# Changing a minibinder, residue by residue

The target is a pyridoxamine 5'-phosphate oxidase N-terminal domain-containing protein from the Terrabacteria group.

Target sequence: MELDEKYREFLHQHHAAAMITIARDGTPKAVRVGVALVDGRLWSSGTVGRVRTKRLRRDPRCTLFVFDQGYSFLTIESTVTVLDGPDAAHQNLELFRVMQHRPAGRLNWYGEELDEDAFLARMADEQRLIYEFAPTNAYGSF

Starting binder: MSLSQELQELKKQFRALLKKEPKAIQKKFKEEMQNVEDMLGDDPAEVTEAALRKAIAEYRKAVAELEKLQQ

Backbone model:
């Protein structure tokens, strides 16, 4: 589905989210992530070895709870495609530039300022991939 | 050395040591470190110093345990 303009606006301003995936026994598992719209596609970062990557390959259902510092939130129910191809490092670069509001120059990585080449090397070293969320329902209050 | 650089070096050391172990041991350690990686999250600009220090401590424990197994 295509997200309403108001939801896209909220996602441009707020990147903190809970990412909820479904364990084999049906238990919802939540972790804190960053999310952003990258050329209209809703993305978050992961790695090949993360358990939530394995969950999503089995059961692609995922709910995002995007929030601000106050009372506002946006819930997005979705299915996930795991983008783990040869472009994954560059896709992560695009994502983190949007999340950090840095269209060029250095990026922050856990307190370390990395130039573009160093950042891409770090993404490859960590076996970074992208979760691409296809929204199936959305609701919020903001 | 920054906390981020220290953590990166510990992760490299952990991975190198873990590769020497049988699959069952690799699985055990990867499962134990899952909670550490979830605590760090995937929003690196928002991570706290407390979370970094805790992750460093956990990776140091894991490295020490692997070194002991390989003696």
């Amino acid at each position: 589905m295509e997200l309403d303009e108001k939801y896209r606006e909220f996602l441009h301003q707020h990147h903190a989210a809970a990412m909820i995936t479904i364990a084999r026994d049906g238990t919802p598992k939540a972790v804190r992530v960053g999310v952003a719209l990258v050329d209209g596609r809703l993305w978050s970062s992961g790695t090949v070895g993360r358990v939530r990557t394995k969950r999503l390959r089995r059961d692609p259902r995922c709910t995002l709870f995007v929030f601000d510092q106050g009372y506002s939130f946006l819930t997005i129910e979705s299915t996930v495609t795991v983008l783990d191809g040869p472009d994954a490092a560059h896709q992560n670069l695009e994502l983190f530039r949007v999340m950090q509001h840095r269209p060029a120059g250095r990026l922050n990585w856990y307190g370390e300022e990395l130039d573009e080449d160093a950042f891409l090397a770090r993404m490859a070293d960590e076996q970074r991939l992208i979760y691409e969320f296809a929204p199936t329902n959305a609701y919020g209050s903001f | 050395m920054s906390l981020s650089q220290e953590l990166q070096e510990l992760k490299k050391q952990f991975r190198a040591l873990l590769k020497k172990e049988p699959k069952a041991i690799q699985k055990k350690f990867k499962e134990e470190m899952q909670n550490v990686e979830d605590m760090l999250g995937d929003d690196p600009a928002e991570v706290t110093e407390a979370a970094l220090r805790k992750a460093i401590a956990e990776y140091r424990k894991a490295v020490a345990e692997l070194e002991k197994l390989q003696q």

Every structure and binding outcome here is a computed prediction, not a measurement.

## 1. E37Y

The E37Y change decreases the binder's predicted affinity. In the starting design, E37 on helix 2 lies against the target's R50 and forms a salt bridge with it. Tyrosine removes the charge and adds a bulky ring. Either could matter, but the variant cannot be placed reliably on the target, so its contacts are unknown.

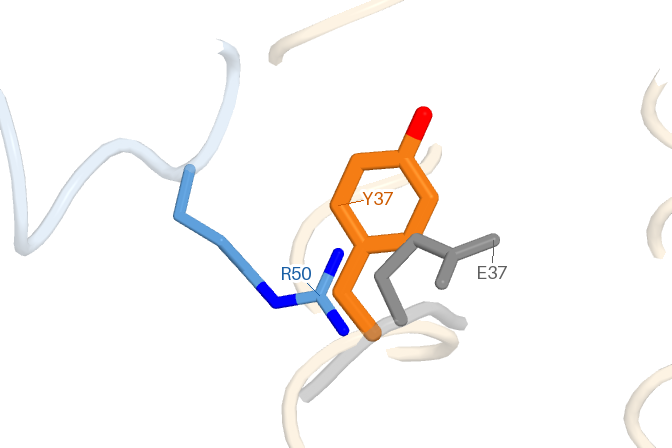
E37Y beside the target's R50, with the old side chain in gray, the new one in orange and target residues in blue. These views use one predicted model apiece and draw its polar contacts as dashes; the text counts only contacts that most of the models share.

## 2. L52Y

Checked in silico, L52Y looks like a downgrade from the starting design. The binder's L52, on helix 3, rests against the ring of the target's Y110. A larger, more polar tyrosine may fit poorly there, though this complex is also too uncertain to inspect.

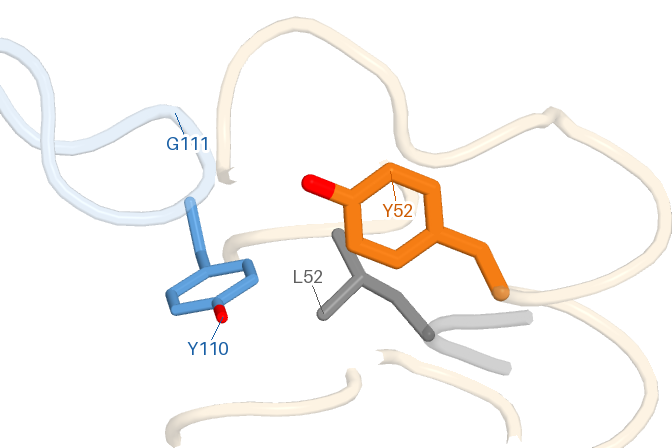
L52Y with the target's Y110 and G111.

## 3. Q8H

The Q8H variant is predicted to bind far more strongly than the starting design. On helix 1, Q8 touches the target's R122 and hydrogen-bonds to D125. Histidine keeps only the R122 contact, where its flat ring may suit the arginine.

Elsewhere, the binder's K11 gains a salt bridge to E126, Q34 a hydrogen bond to R50, and D43 a contact with M99, while G41 loses its backbone bond to Y110. The gain may therefore reflect a resettling of the whole interface. Q8H is carried forward.

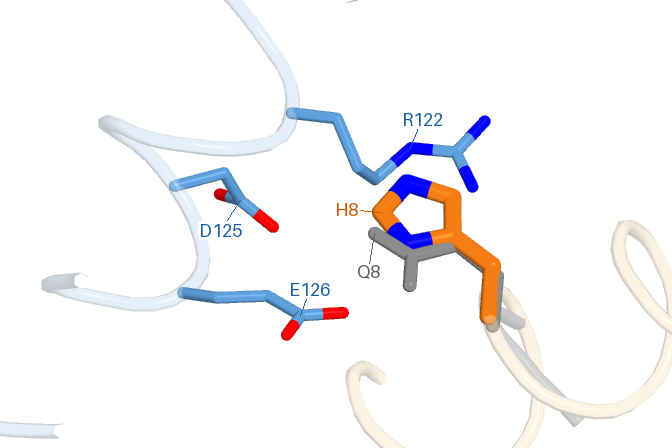
Q8H with the target's R122, D125 and E126.

## 4. R15K+D42E+L52M

Should R15K+D42E+L52M be made, recognition of the target is expected to deteriorate. On helix 1, K15 loses the salt bridge that R15 makes with the target's D125. In the binder's loop, E42 retains aspartate's salt bridges to R50, R52 and R128, and on helix 3, M52 still meets Y110. The bridge from the binder's K11 to E126 also disappears. No single change can be blamed, and Q8H alone remains the best design so far.

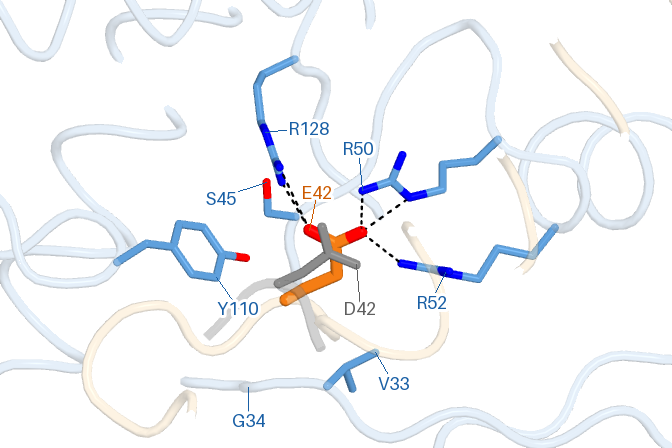
D42E with the target's V33, G34, S45, R50, R52, Y110 and R128.

## 5. G41S+D42G+L52I

With G41S+D42G+L52I, predicted binding improves. The binder's G41 only grazes the target strand from R32 to G34, whereas S41 hydrogen-bonds to R32 through its own backbone and also bonds to that residue's backbone. G42 gives up the salt bridges to R50, R52 and R128, and I52 keeps the contact with Y110. On helix 1, H8 gains a hydrogen bond to the target's D125, while R15 loses its salt bridge there.

A small, flexible glycine may let the loop settle against the strand, though the credit cannot be divided among the changes. All three are carried forward.

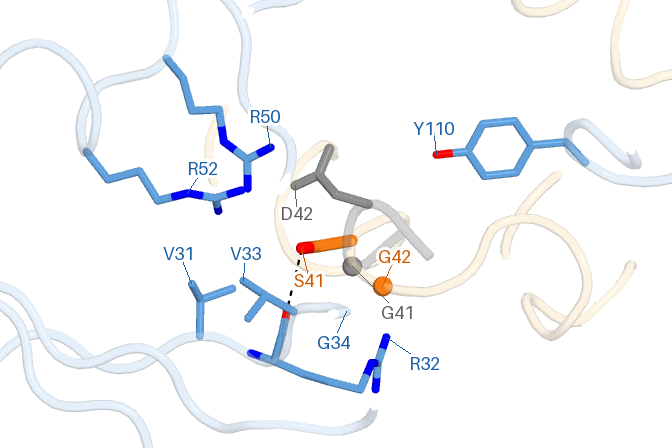
D42G and G41S with the target's V31 to G34, R50, R52 and Y110.

## 6. D43H

The D43H change sharply decreases predicted affinity relative to the best design so far. The loop's D43 touches the target's M99 and hydrogen-bonds to Q100. Histidine touches both but bonds to the backbone of M99 instead. Meanwhile, the binder's M39 and S41 lose their backbone bonds to R32, suggesting that accommodating the ring pulls the loop off the target strand.

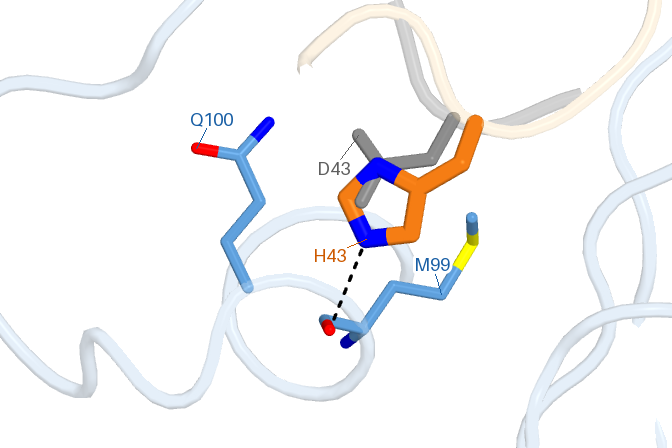
D43H with the target's M99 and Q100.

## 7. L40Q

In silico, L40Q looks like a large downgrade. At the end of helix 2, leucine and glutamine both contact the target's Y110 and bond to it through their backbone. A polar amide is probably a poorer partner for that ring than leucine's hydrocarbon, and may unsettle the binder's own packing. The binder's H8, Q34 and M39 also lose hydrogen bonds, despite new ones from S41 to the target's R50 and R52.

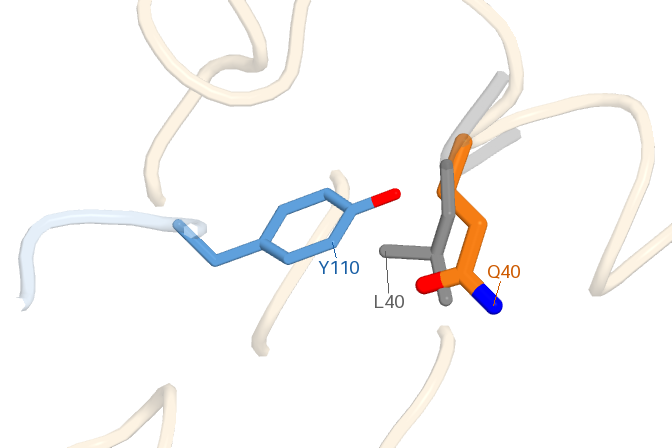
L40Q with the target's Y110.

## 8. E31F

The E31F variant is predicted to bind about as strongly as the best design so far. Both side chains only brush the target's V51 from helix 2, so the ring finds little to bury. The binder's Q5 and H8 lose hydrogen bonds to E112 and D125 at no evident cost, a caution against reading much into any one bond. The change is not kept.

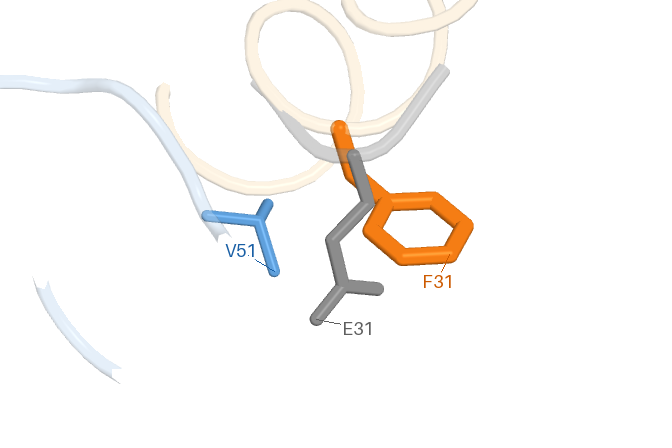
E31F with the target's V51.

## 9. S4Q

If S4Q is made, predicted recognition deteriorates. From helix 1, the small S4 hydrogen-bonds to the backbone of the target's W109 and to E112 and R122. Glutamine lies against W109, Y110 and E112 but keeps only the bond to R122. Its longer side chain probably overshoots partners that a short hydroxyl can reach.

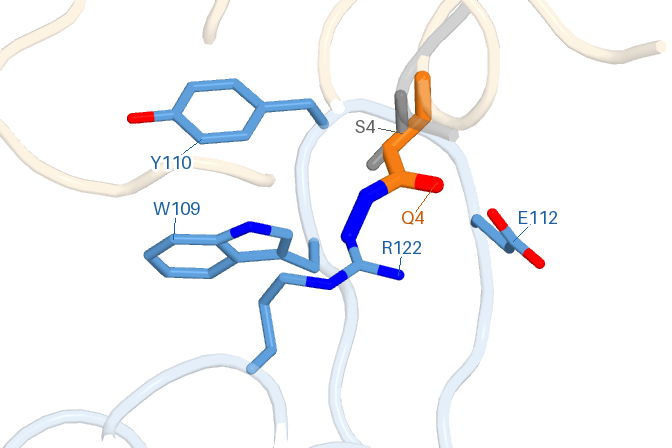
S4Q with the target's W109, Y110, E112 and R122.

## 10. E37I

With E37I, modelled binding weakens. Isoleucine still touches the target's R50 but cannot form a salt bridge, and the binder's M39 and S41 lose their backbone bonds to R32. Together with E37Y, this suggests that a hydrophobic side chain suits this arginine-rich patch less well than glutamate does.

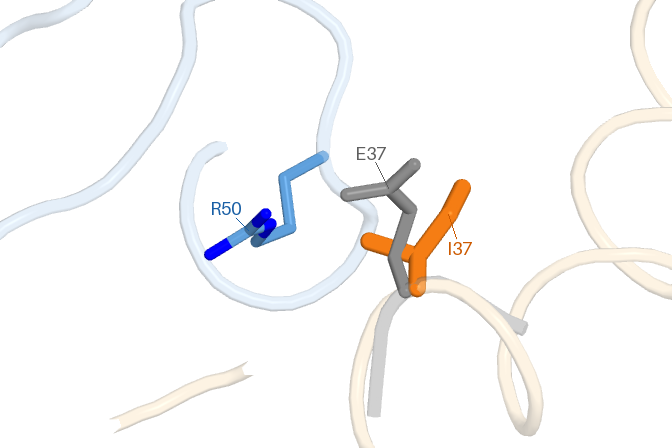
E37I with the target's R50.

## 11. G42E

The G42E change greatly decreases predicted affinity. The loop's G42 sits lightly beside the target's R32, V33, G34 and F96. Glutamate presses against V33 without forming a salt bridge, and the backbone bonds from the binder's M39 and S41 to R32 vanish. This loop arrangement seems to need glycine's small size or flexibility. Glutamate here is also part of the weaker design 4, though it keeps its salt bridges there.

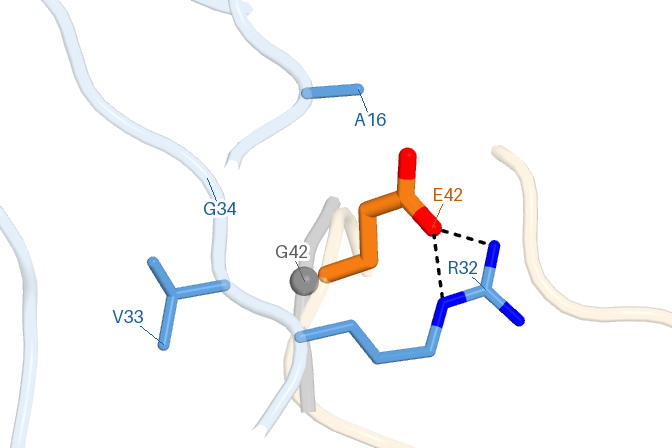
G42E with the target's A16, R32, V33 and G34.

## 12. K30R

Checked computationally, K30R looks like a wash. On helix 2, K30 just skims the target's G49, and arginine finds no lasting partner. The binder's E37 loses its salt bridge to R50 without a clear penalty, so that bridge alone may not explain the preference for glutamate. The binder keeps K30.

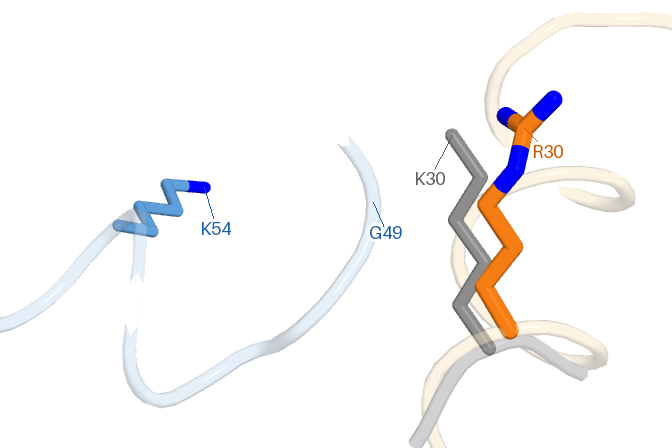
K30R with the target's G49 and K54.

## 13. Q34Y

The Q34Y variant is predicted to bind less strongly than the best design so far. On helix 2, Q34 lies against the target's R50 and V51 and hydrogen-bonds to the backbone of V51. Tyrosine keeps only the side-on contact with V51, and the binder's M39 loses its bond to R32. The site appears to favor a compact polar group that can reach the backbone.

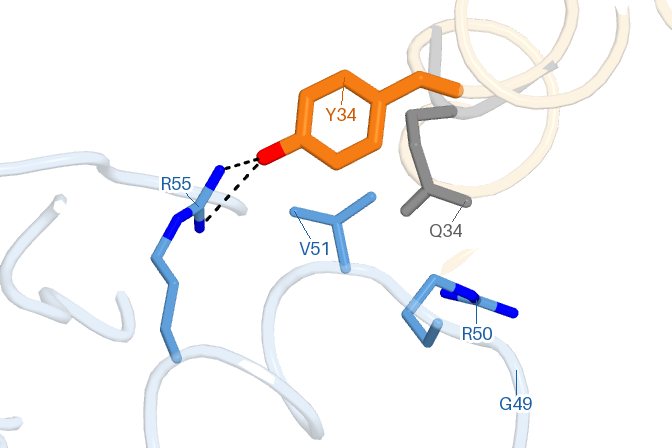
Q34Y with the target's G49, R50, V51 and R55.

## 14. Q5E+K12R+S41A

Should Q5E+K12R+S41A be made, recognition is predicted to decline. On helix 1, E5 replaces a hydrogen bond to the target's E112 with a close approach of like charges, while R12, like K12, hardly reaches D125. In the loop, A41 keeps its own backbone bond to R32 but lacks serine's bond to that residue's backbone. Repulsion and the missing hydroxyl are both plausible costs, even though the binder's R15 regains its bridge to D125.

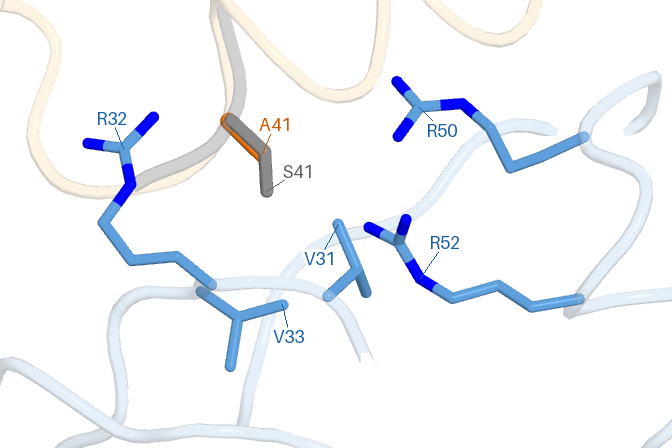
S41A with the target's V31, R32, V33, R50 and R52.

## 15. E31M+E37Q+S41W

With E31M+E37Q+S41W, predicted binding weakens greatly. The binder's M31 remains marginal to the target's V51, and Q37 trades the salt bridge with R50 for a hydrogen bond. W41 leans on R32 but loses serine's hydrogen bonds, and the binder's Q34, M39 and D43 lose theirs too. Crowding by tryptophan is a likely cause, though it is not tested alone.

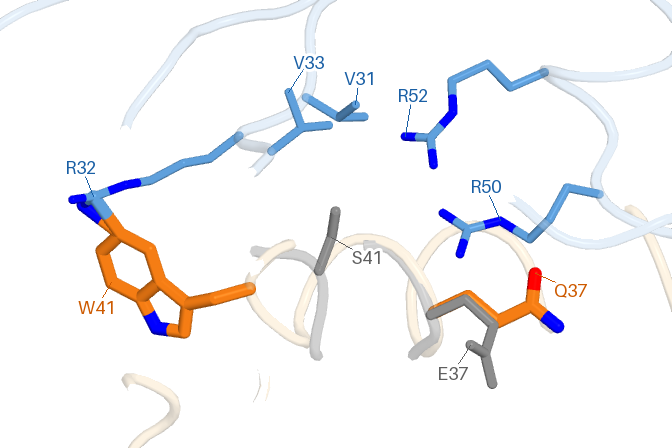
S41W and E37Q with the target's V31, R32, V33, R50 and R52.

## 16. V47M

The V47M change lowers computed affinity. Both loop side chains contact the target's Y110. Elsewhere, the binder's Q5 moves from E112 to R122, Q34 loses its bond to the backbone of V51, and S41 gains bonds to R50 and R52. The longer methionine may shift how the binder sits, but the contacts offer no clear explanation.

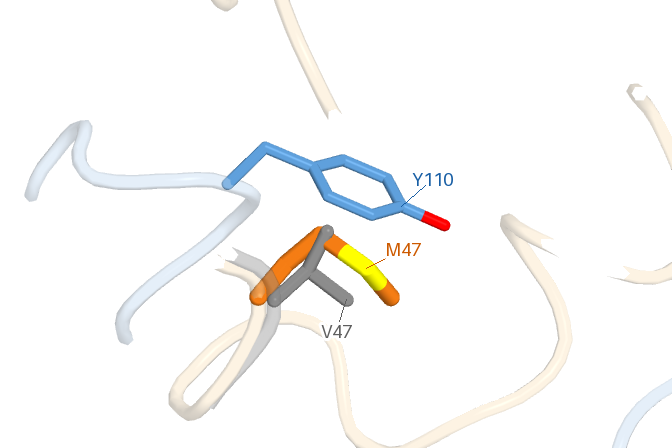
V47M with the target's Y110.

## 17. K30P

In silico, K30P looks about even with the best design so far. Proline, like lysine, only skims the target's G49, and no other contacts change. Proline often disrupts helices, so the predicted tolerance says little about the binder's stability. The change is not kept.

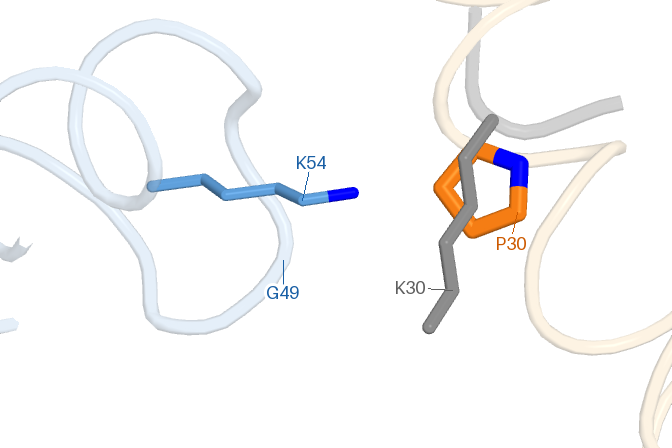
K30P with the target's G49 and K54.

## 18. Q34D

The Q34D variant is predicted to bind more strongly than the best design so far. Aspartate preserves glutamine's contacts with the target's R50 and V51, including the hydrogen bond to the backbone of V51, and adds a salt bridge to R50. The binder's E37 gives up its own bridge to that arginine, and K11 is no longer near the like-charged R128. A short carboxylate seems well placed to serve both backbone and arginine, which tyrosine cannot do. Q34D is carried forward.

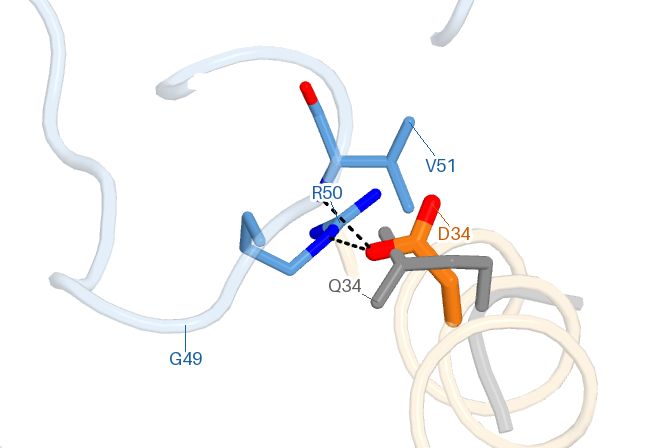
Q34D with the target's G49, R50 and V51.

## 19. E37D+D43A+P44A

If E37D+D43A+P44A is made, predicted recognition deteriorates. The binder's D37 still touches the target's R50, and A43 still touches M99 while adding a backbone bond to Q100. A44 retains proline's contacts with F96, W109 and Y110, including the backbone pairing with Y110. However, the binder's L40 loses its bond to Y110, and D34 no longer nestles against R50. Losing proline's rigidity may loosen the loop, but these changes cannot be separated, and none is kept.

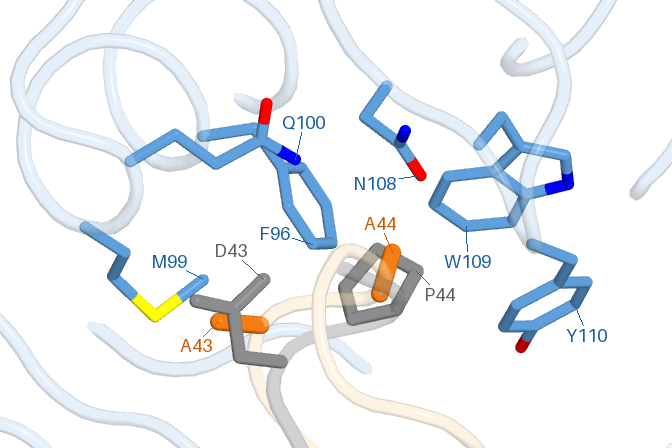
P44A and D43A with the target's F96, M99, Q100, N108, W109 and Y110.

## The resulting binder

The best design overall is design 18, which carries Q8H+Q34D+G41S+D42G+L52I. It has a confidently modelled interface and is predicted to bind far more strongly than the starting design.

Final binder: MSLSQELHELKKQFRALLKKEPKAIQKKFKEEMDNVEDMLSGDPAEVTEAAIRKAIAEYRKAVAELEKLQQ

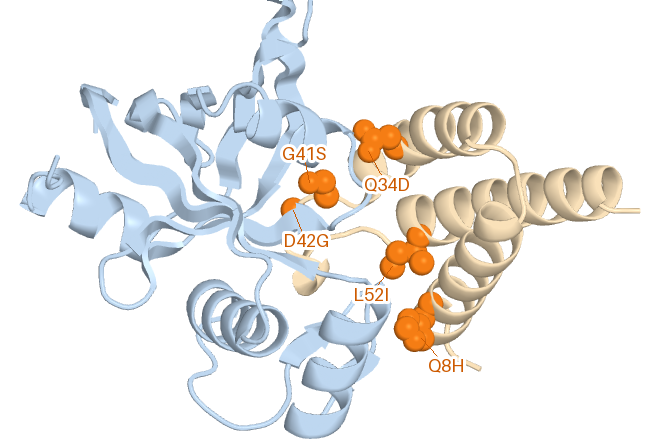
The final complex, with the target in pale blue, the binder in pale orange and side chains that differ from the start as orange spheres.

## What the target wants

Around the target's Y110, the predictions favor compact hydrophobic side chains: the binder's L40, P44, V47 and I52, with P44 also meeting F96 and W109. Glutamine at 40, methionine at 47 and tyrosine at 52 each fare worse.

Along the target strand from R32 to G34, they favor a close-fitting loop, with serine at binder position 41, glycine at 42 and aspartate rather than histidine at 43. Weaker designs repeatedly lose the backbone bonds from the binder's M39 and S41 to R32, so larger loop residues are best avoided, even when they offer a complementary charge.

Near the target's R50 and V51, the favored side chains are acidic: the binder's D34 and E37, alongside D38. Tyrosine at 34 or 37 and isoleucine at 37 are disfavored.

On helix 1, the predictions favor a small serine at 4 beside the target's W109 and E112, and histidine at 8 against R122 and D125, with the binder's K11 pairing with E126. An acid at position 5, facing the target's E112, is probably best avoided. Binder positions 30 and 31 lie at the edge of the interface, where the single changes tried make little predicted difference.